User: The target is a type II toxin-antitoxin system YafQ family toxin from Geovibrionaceae.

Target sequence: MKTIVTTSKFKKDFKAYRHTVEIEEALKDIISYLQQSKQLPVKYKDHPLIGEFKGCRDCHVLNDVVLIYEIDENRIILIRIGNHAKLFG

Starting binder: NNDEDDTPEQRAKKKKRAKAVYQVLKKHLKKKGIDVGDPGDYSLEELLKGNMEQLEKLGVSGGYHMMRILVMLSEPDDEFDLEEFDEKIKKAQ

Here is the predicted structure of the unmutated complex.
């Protein structure tokens, strides 16, 4: 089973969402799929990123809230979470 | 804005927390039959590495719980609650 790693930026980002039930439910679901090495359901719009975030993936926790993450053989690395326009604007 | 800019006083406070966290994790591992020993005179870096290893060995069910624990460990000292940490470790198992 892959281990969870967080970046300092993710930890700061997540504090804004720590009491948001919809975010909690989606993240539990997303992380569960990722730890089982399963493809995320289509509703999360999971896709690879290019450019600055090359090697990372983006999925939509909510329509306007994205999780930027990286996954390798042993780890799931949570990089950023936040409003799409702010993270990519 | 990263931890490496900490003052000596801030590093000492982080070390005190890391040691307290280590003892809680050691307690939980011992209940699973895993003995990790005492930290002795570990540096802050050794304590932080050891705590990550202990969290991994505890094999928390559900990666969301592990993520929440990692975020909790990043809280300022005046917001960190060791008893709540202990309870979250129990629930994550």
């Amino acid at each position: 089973m892959k281990t969870i790693v967080t970046t300092s930026k993710f930890k700061k980002d997540f504090k804004a969402y720590r009491h948001t039930v919809e975010i909690e439910e989606a993240l539990k679901d997303i992380i569960s799929y990722l730890q089982q090495s399963k493809q995320l359901p289509v509703k999360y719009k999971d896709h690879p990123l290019i450019g600055e975030f090359k090697g990372c993936r983006d999925c939509h926790v909510l329509n306007d809230v994205v999780l930027i993450y990286e996954i390798d053989e042993n780890r799931i690395i949570l990089i950023r979470i936040g409003n799409h326009a702010k993270l990519f604007g | 804005n990263n931890d490496e800019d900490d003052t000596p006083e801030q590093r000492a406070k982080k070390k005190k927390r890391a040691k307290a966290v280590y003892q809680v994790l050691k307690k939980h591992l011992k209940k699973k039959g895993i003995d990790v020993g005492d930290p002795g005179d570990y540096s802050l870096e050794e304590l932080l590495k050891g705590n990550m290893e202990q969290l991994e060995k505890l094999g928390v069910s559900g990666g969301y719980h592990m993520m929440r624990i990692l975020v909790m460990l990043s809280e300022p000292d005046d917001e960190f609650d060791l008893e709540e940490f202990d309870e979250k470790i129990k629930k994550a198992q």

All structures and binding effects here are computed, not measured.

The first trial is G63E. Binder Gly63, in helix 3, hydrogen-bonds through its backbone to target Gln35. Would this help or hurt the interaction?

Advisor: Hurt, by prediction, so the starting design remains the parent. No reliable bound arrangement emerges. Glycine probably lets the backbone approach Gln35 closely, leaving little room for a charged side chain.

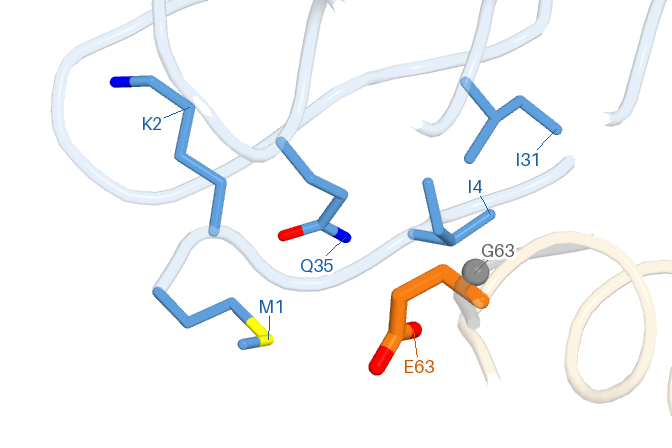
G63E near target Ile4, Ile31 and Gln35, with the old side chain gray, the new one orange and target residues blue. Here and below, any dashes link polar atoms that lie close in one sampled model; a bond that most other predictions lack is treated as absent in the text.

User: Next come G63D, Y64F, L70A and V71F, all in helix 3. Besides the Gly63 bond, binder Tyr64 rests against target Glu24, Leu27, Lys28 and Ile31, Val71 against Lys11 and Phe14, and Leu70 grazes Ile4, Thr6 and Lys11. In what direction, if any, would binding move?

Advisor: Sharply downward in the prediction, with no dependable placement. Another acid at 63 may contribute, but the mutations can't be judged separately.

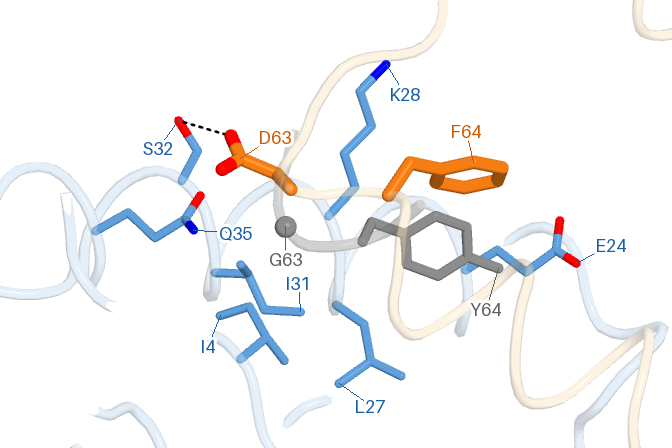
Y64F and G63D beside target Glu24, Leu27, Lys28, Ile31 and Gln35.

User: Tell me what N1D, Y64M, R68F and S74V do to affinity. Besides Tyr64's contacts, binder Asn1 brushes target Lys12, Arg68 leans on Phe14, and Ser74 meets Lys11.

Advisor: They lower predicted affinity greatly, and the docking becomes uncertain. Losing the tyrosine ring is a plausible cause, though it isn't isolated here.

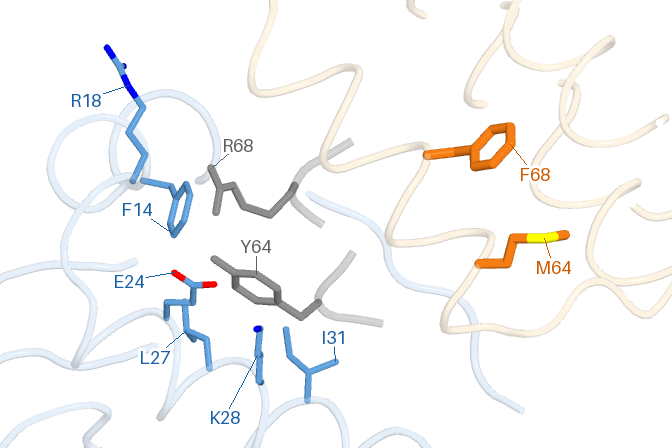
Y64M and R68F, overlaid on the parent's pose, near target Phe14, Arg18, Glu24 and Lys28.

User: Predict the consequence of E56R, Y64Q, R68Y and L70V for target engagement. Binder Glu56, in helix 2, has no lasting contact; the others line helix 3's contact face.

Advisor: Probably much weaker engagement, as the modelled complex is unreliable. Glutamine may be a poor substitute for a ring against target Leu27 and Ile31, but any of the mutations could contribute.

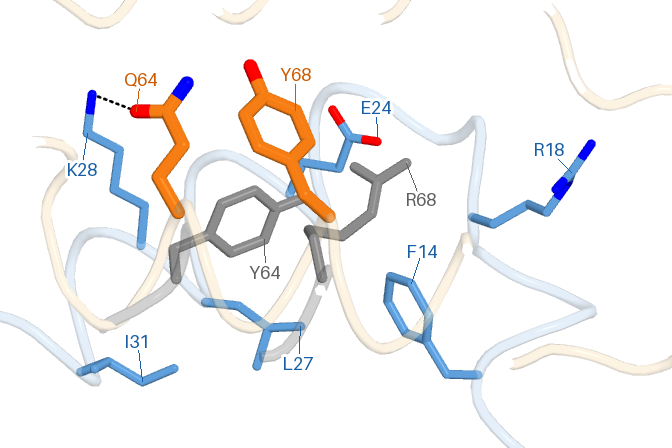
Y64Q and R68Y near target Phe14, Arg18, Leu27 and Ile31.

User: Suppose the parent acquires Y64F, M66K, R68K and L70Y. Binder Met66 has no steady partner, while Tyr64, Arg68 and Leu70 touch the target as before. Which direction would binding move?

Advisor: Downward, the predictions say, without a convincing bound position. Keeping a ring at 64 and a positive charge at 68 isn't enough in this combination.

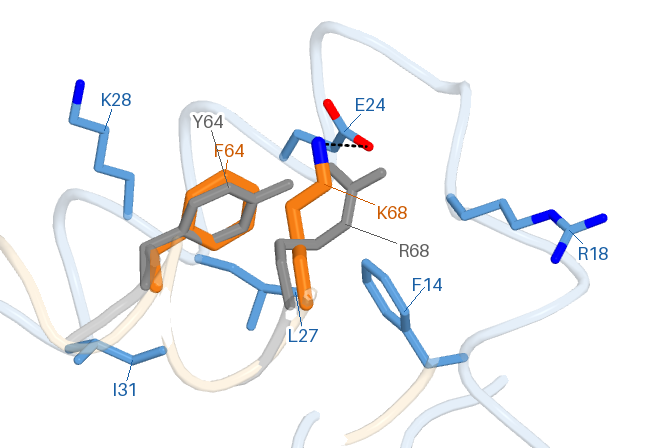
Y64F and R68K near target Phe14, Arg18, Glu24 and Lys28.

User: Take G63A, R68V, L70V and S74G, replacing the residue bonded to target Gln35 and those by Phe14, Ile4 and Lys11. Rate the set: helps, hurts, or neutral?

Advisor: Hurts badly, by prediction, and no trustworthy complex forms in the model. Valine and glycine both favor helices less than the residues they replace, so helix 3 may suffer. The original parent still stands.

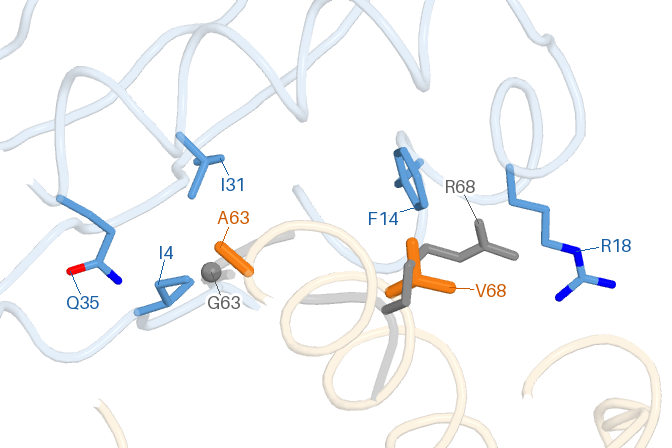
G63A and R68V near target Ile4, Phe14, Arg18 and Gln35.

User: Binder Gly62, at the start of helix 3, only grazes target Gln35. Would G62S help or hurt?

Advisor: It is predicted to help, and this variant becomes the parent. Ser62 still only grazes Gln35, so contacts don't explain the gain. Serine might steady the start of the helix.

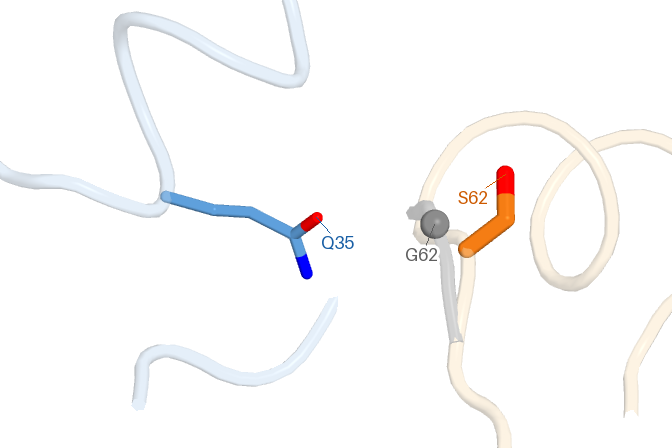
G62S beside target Gln35.

User: Binder Glu79, in a loop, lightly touches target Lys15. Which way, if any, would E79D move binding?

Advisor: Downward, as computed, and the binder's placement becomes doubtful. Aspartate keeps the charge but is shorter, so it may reach Lys15 less easily or alter the loop.

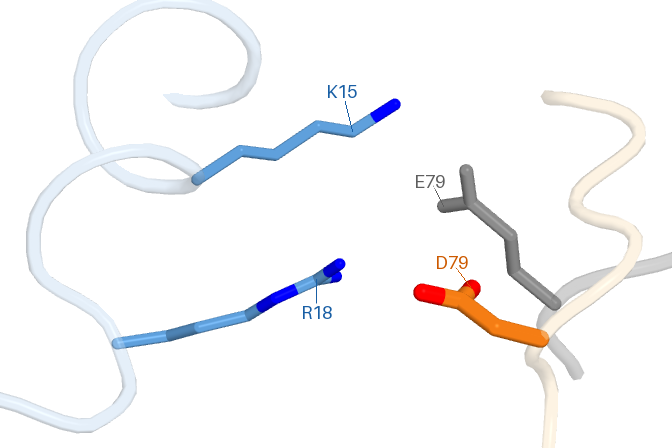
E79D, overlaid on the parent's pose, near target Lys15 and Arg18.

User: Binder His65, in helix 3, makes no consistent target contact. Tell me what H65F does to affinity.

Advisor: It leaves predicted affinity about unchanged, so the parent stays. Phe65 finds no steady partner either. Binder Met67 gains contact with target Ile4, but Tyr64 loses target Ile31 and Val71 loses target Lys11. Binder Lys14 and Arg68 also approach like charges, target Lys11 and Arg18. These shifts may roughly cancel.

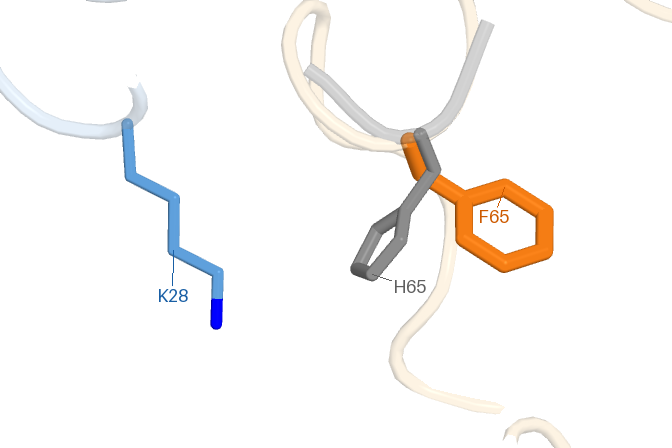
H65F near target Lys28.

User: In the current parent, binder Ser74 just brushes target Lys11. Predict the consequence of S74A.

Advisor: Probably weaker engagement, so it isn't kept. In the model, Ala74 sits against Lys11 and binder Val71 gains target Phe10, yet the added contact doesn't pay. A polar group may suit the lysine's charged tip better than a methyl.

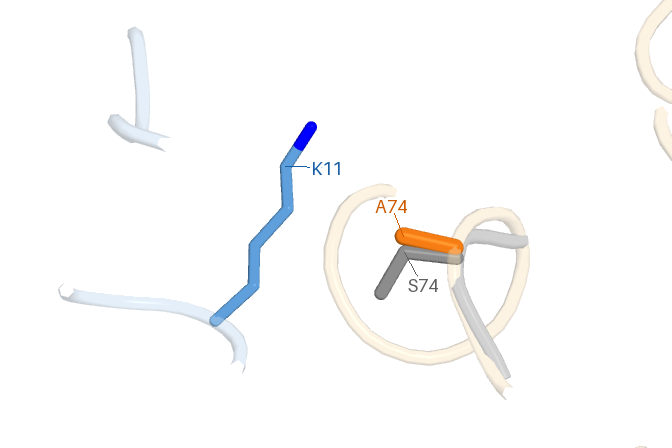
S74A beside target Lys11.

User: Suppose the parent acquires Y64D, replacing the ring that lies against target Glu24, Leu27, Lys28 and Ile31. Where would binding go?

Advisor: Far downward, the model suggests, with no credible docking. Aspartate is probably too short and polar to cover Leu27 and Ile31, and it could repel Glu24.

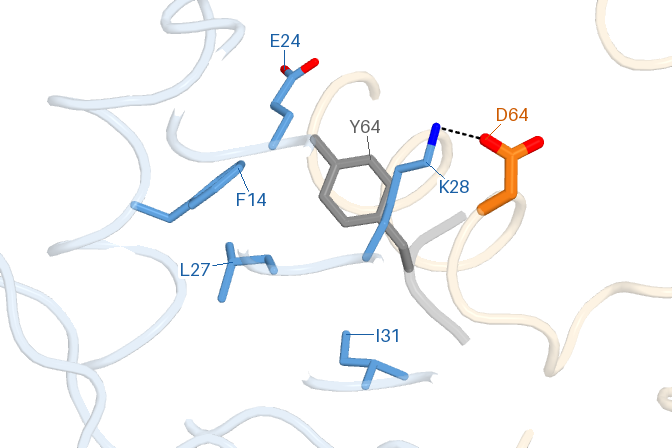
Y64D among target Phe14, Glu24, Leu27, Lys28 and Ile31.

User: Rate Y64F alone, at that same site: helps, hurts, or neutral?

Advisor: Hurts, by prediction, though less than aspartate. The binder shifts, and Phe64 retains only target Glu24. Since just the hydroxyl is removed, it seems to help seat the ring, although no specific hydrogen bond accounts for that.

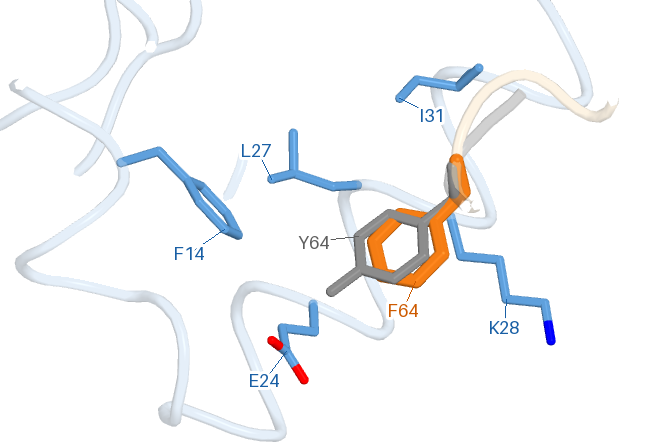
Y64F among target Phe14, Glu24, Leu27, Lys28 and Ile31.

User: Would N1T, G63P, E75M and E79R help or hurt? Binder Asn1 now has no steady contact, Gly63 bonds to target Gln35, and loop residues Glu75 and Glu79 skim target Lys15.

Advisor: Hurt severely, in the prediction, leaving the bound position unresolved. Proline lacks a backbone NH and constrains the chain, while the loop trades two acids for a neutral and a positive residue near Lys15. Either could be responsible.

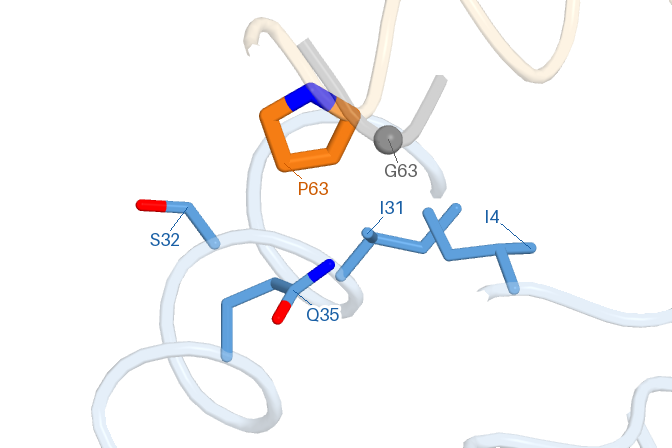
G63P near target Ile4, Ile31, Ser32 and Gln35.

User: Binder Met67, in helix 3, nestles against target Phe10, Phe14 and Leu78. In what direction, if any, would M67I move binding?

Advisor: Steeply downward, as computed, with no reliable fit. Being hydrophobic is apparently not enough. Isoleucine branches near the backbone and probably can't reach into this patch as slender, flexible methionine does.

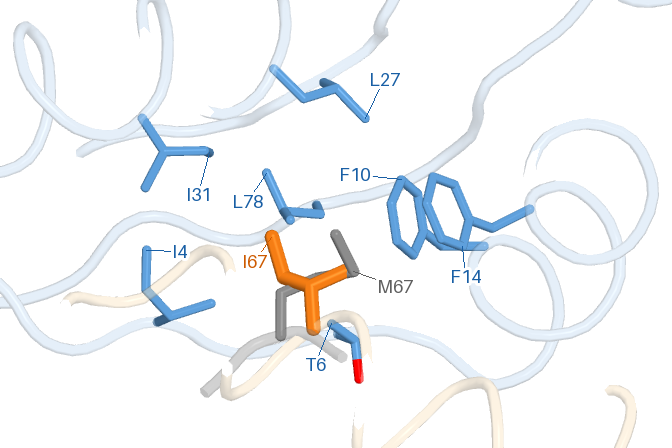
M67I among target Ile4, Phe10, Phe14 and Leu78.

User: Tell me what N51M, M52Q, H65F and S74D do to affinity. Binder Asn51 and Met52, in helix 2, lack steady contacts, as does His65; Ser74 brushes target Lys11.

Advisor: They raise predicted affinity greatly, making this the new parent. Asp74 lies against Lys11 and forms a salt bridge with it. Phe65 and binder Ser61 meet target Lys28, Gln52 grazes target Met1 and Gln35, and Met51 has no steady partner. Tyr64 loses target Ile31, and the like-charge pairs seen with H65F return. H65F alone was neutral, so the gain presumably needs something else in the set, but no mutation can be singled out.

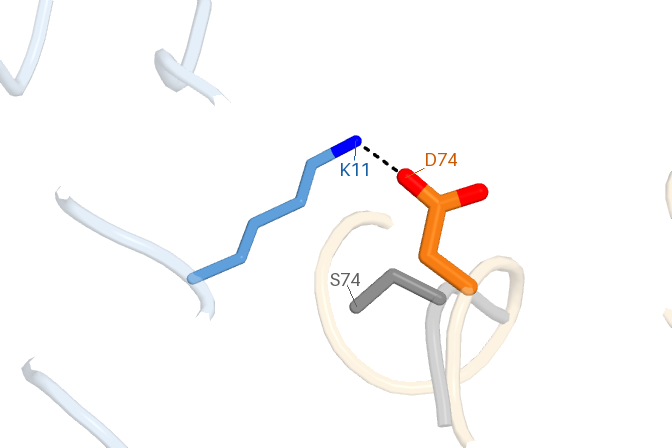
S74D beside target Lys11.

User: Predict the consequence of M67R in this parent, replacing the methionine against target Phe10, Phe14 and Leu78.

Advisor: Probably far weaker engagement; the model finds no convincing arrangement. Arginine is long and flexible, but would likely bury a charge among nonpolar residues. With isoleucine's result, this suggests that shape and hydrophobicity both matter.

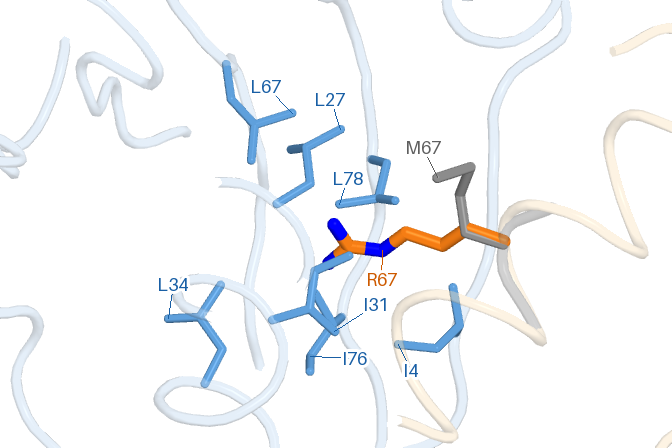
M67R, overlaid on the parent's pose, near target Ile4, Leu27, Ile31 and Leu78.

User: Suppose the parent acquires D74S, replacing the aspartate that salt-bridges target Lys11. Which direction would binding move?

Advisor: Probably nowhere; predicted binding stays about flat, and the parent keeps Asp74. Ser74 still lies against Lys11 and hydrogen-bonds to it, so a polar partner seems sufficient. The salt bridge is therefore unlikely to explain the earlier large gain, which points toward the helix 2 mutations, perhaps together with Phe65.

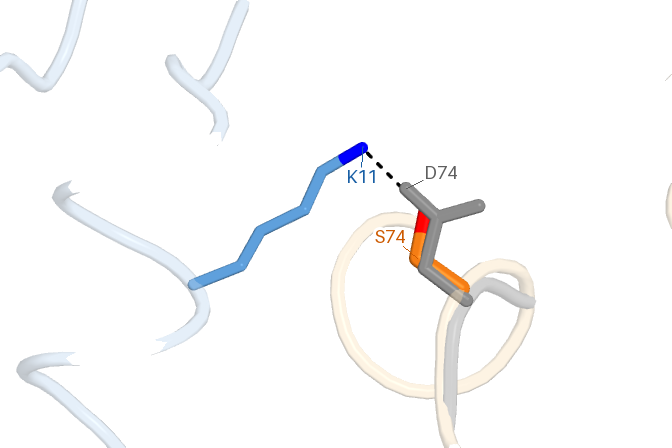
D74S beside target Lys11.

User: Rate N2F, G63F, L70G and P76V: helps, hurts, or neutral? Binder Asn2 grazes target Ser8, Gly63 bonds to Gln35, Leu70 now rests on Ile4, Val5 and Thr6, and Pro76 brushes Lys15.

Advisor: Hurts greatly, by prediction. Phe63 contacts target Met1, Ile4 and Gln35 but lacks the backbone bond. Gly70 merely skims target Lys11, and Phe2 and Val76 have no steady partners. Binder Phe65, Met66 and Met67 lose target Lys28, Ile4 and Leu78, respectively. Added bulk at 63 and lost bulk at 70 may together unseat the helix.

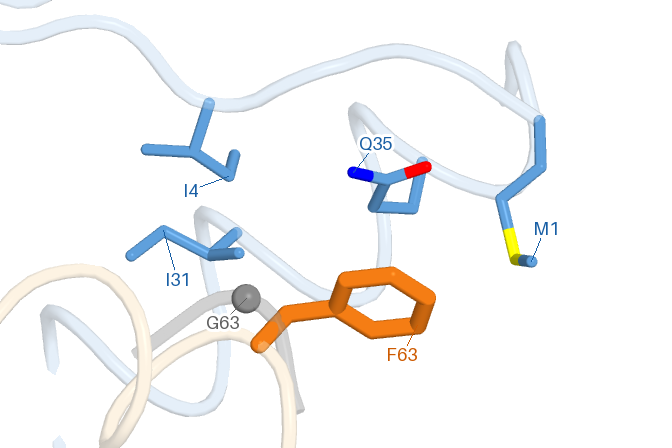
G63F near target Met1, Ile4, Ile31 and Gln35.

User: Which design is best overall?

Advisor: The one carrying G62S plus N51M, M52Q, H65F and S74D. It is predicted to bind far better than the start, with a confidently modelled interface.

Final binder: NNDEDDTPEQRAKKKKRAKAVYQVLKKHLKKKGIDVGDPGDYSLEELLKGMQEQLEKLGVSSGYFMMRILVMLDEPDDEFDLEEFDEKIKKAQ

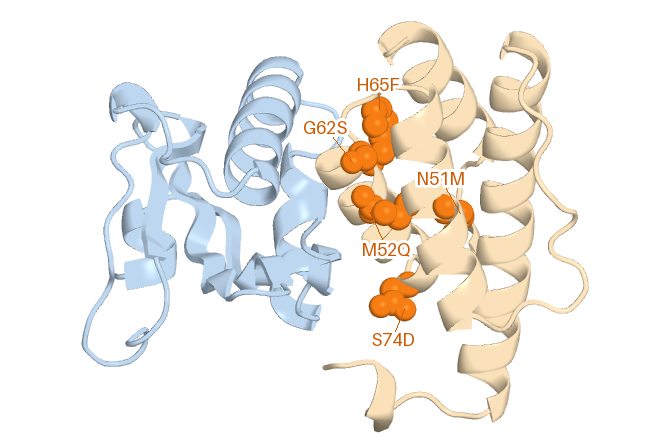
The whole final complex, with the target pale blue, the binder pale orange and side chains that differ from the start as orange spheres.

User: What does this target want from a binder?

Advisor: The predictions favor a helix laid across its nonpolar patch. Binder position 67 wants a slender hydrophobic chain, methionine, against target Phe10, Phe14 and Leu78. Position 64 wants tyrosine, hydroxyl included, against target Glu24, Leu27 and Lys28. Position 63 favors glycine, with its backbone bonded to target Gln35. Binder Met66, Arg68, Leu70 and Val71 extend the packing over target Ile4 to Thr6, Lys11 and Phe14, though none was tested alone.

At the edges, the predictions favor serine over glycine at 62, aspartate or serine at 74 facing target Lys11, and glutamate at 79 reaching target Lys15. The final model also has salt bridges from binder Glu75 and Glu84 to target Arg18, and from binder Lys88 to target Glu24. Met51, Gln52 and Phe65 are favored as a group.

The predictions argue against isoleucine or arginine at 67, aspartate or phenylalanine at 64, glutamate and probably other side chains at 63, alanine at 74, and a shorter acid at 79.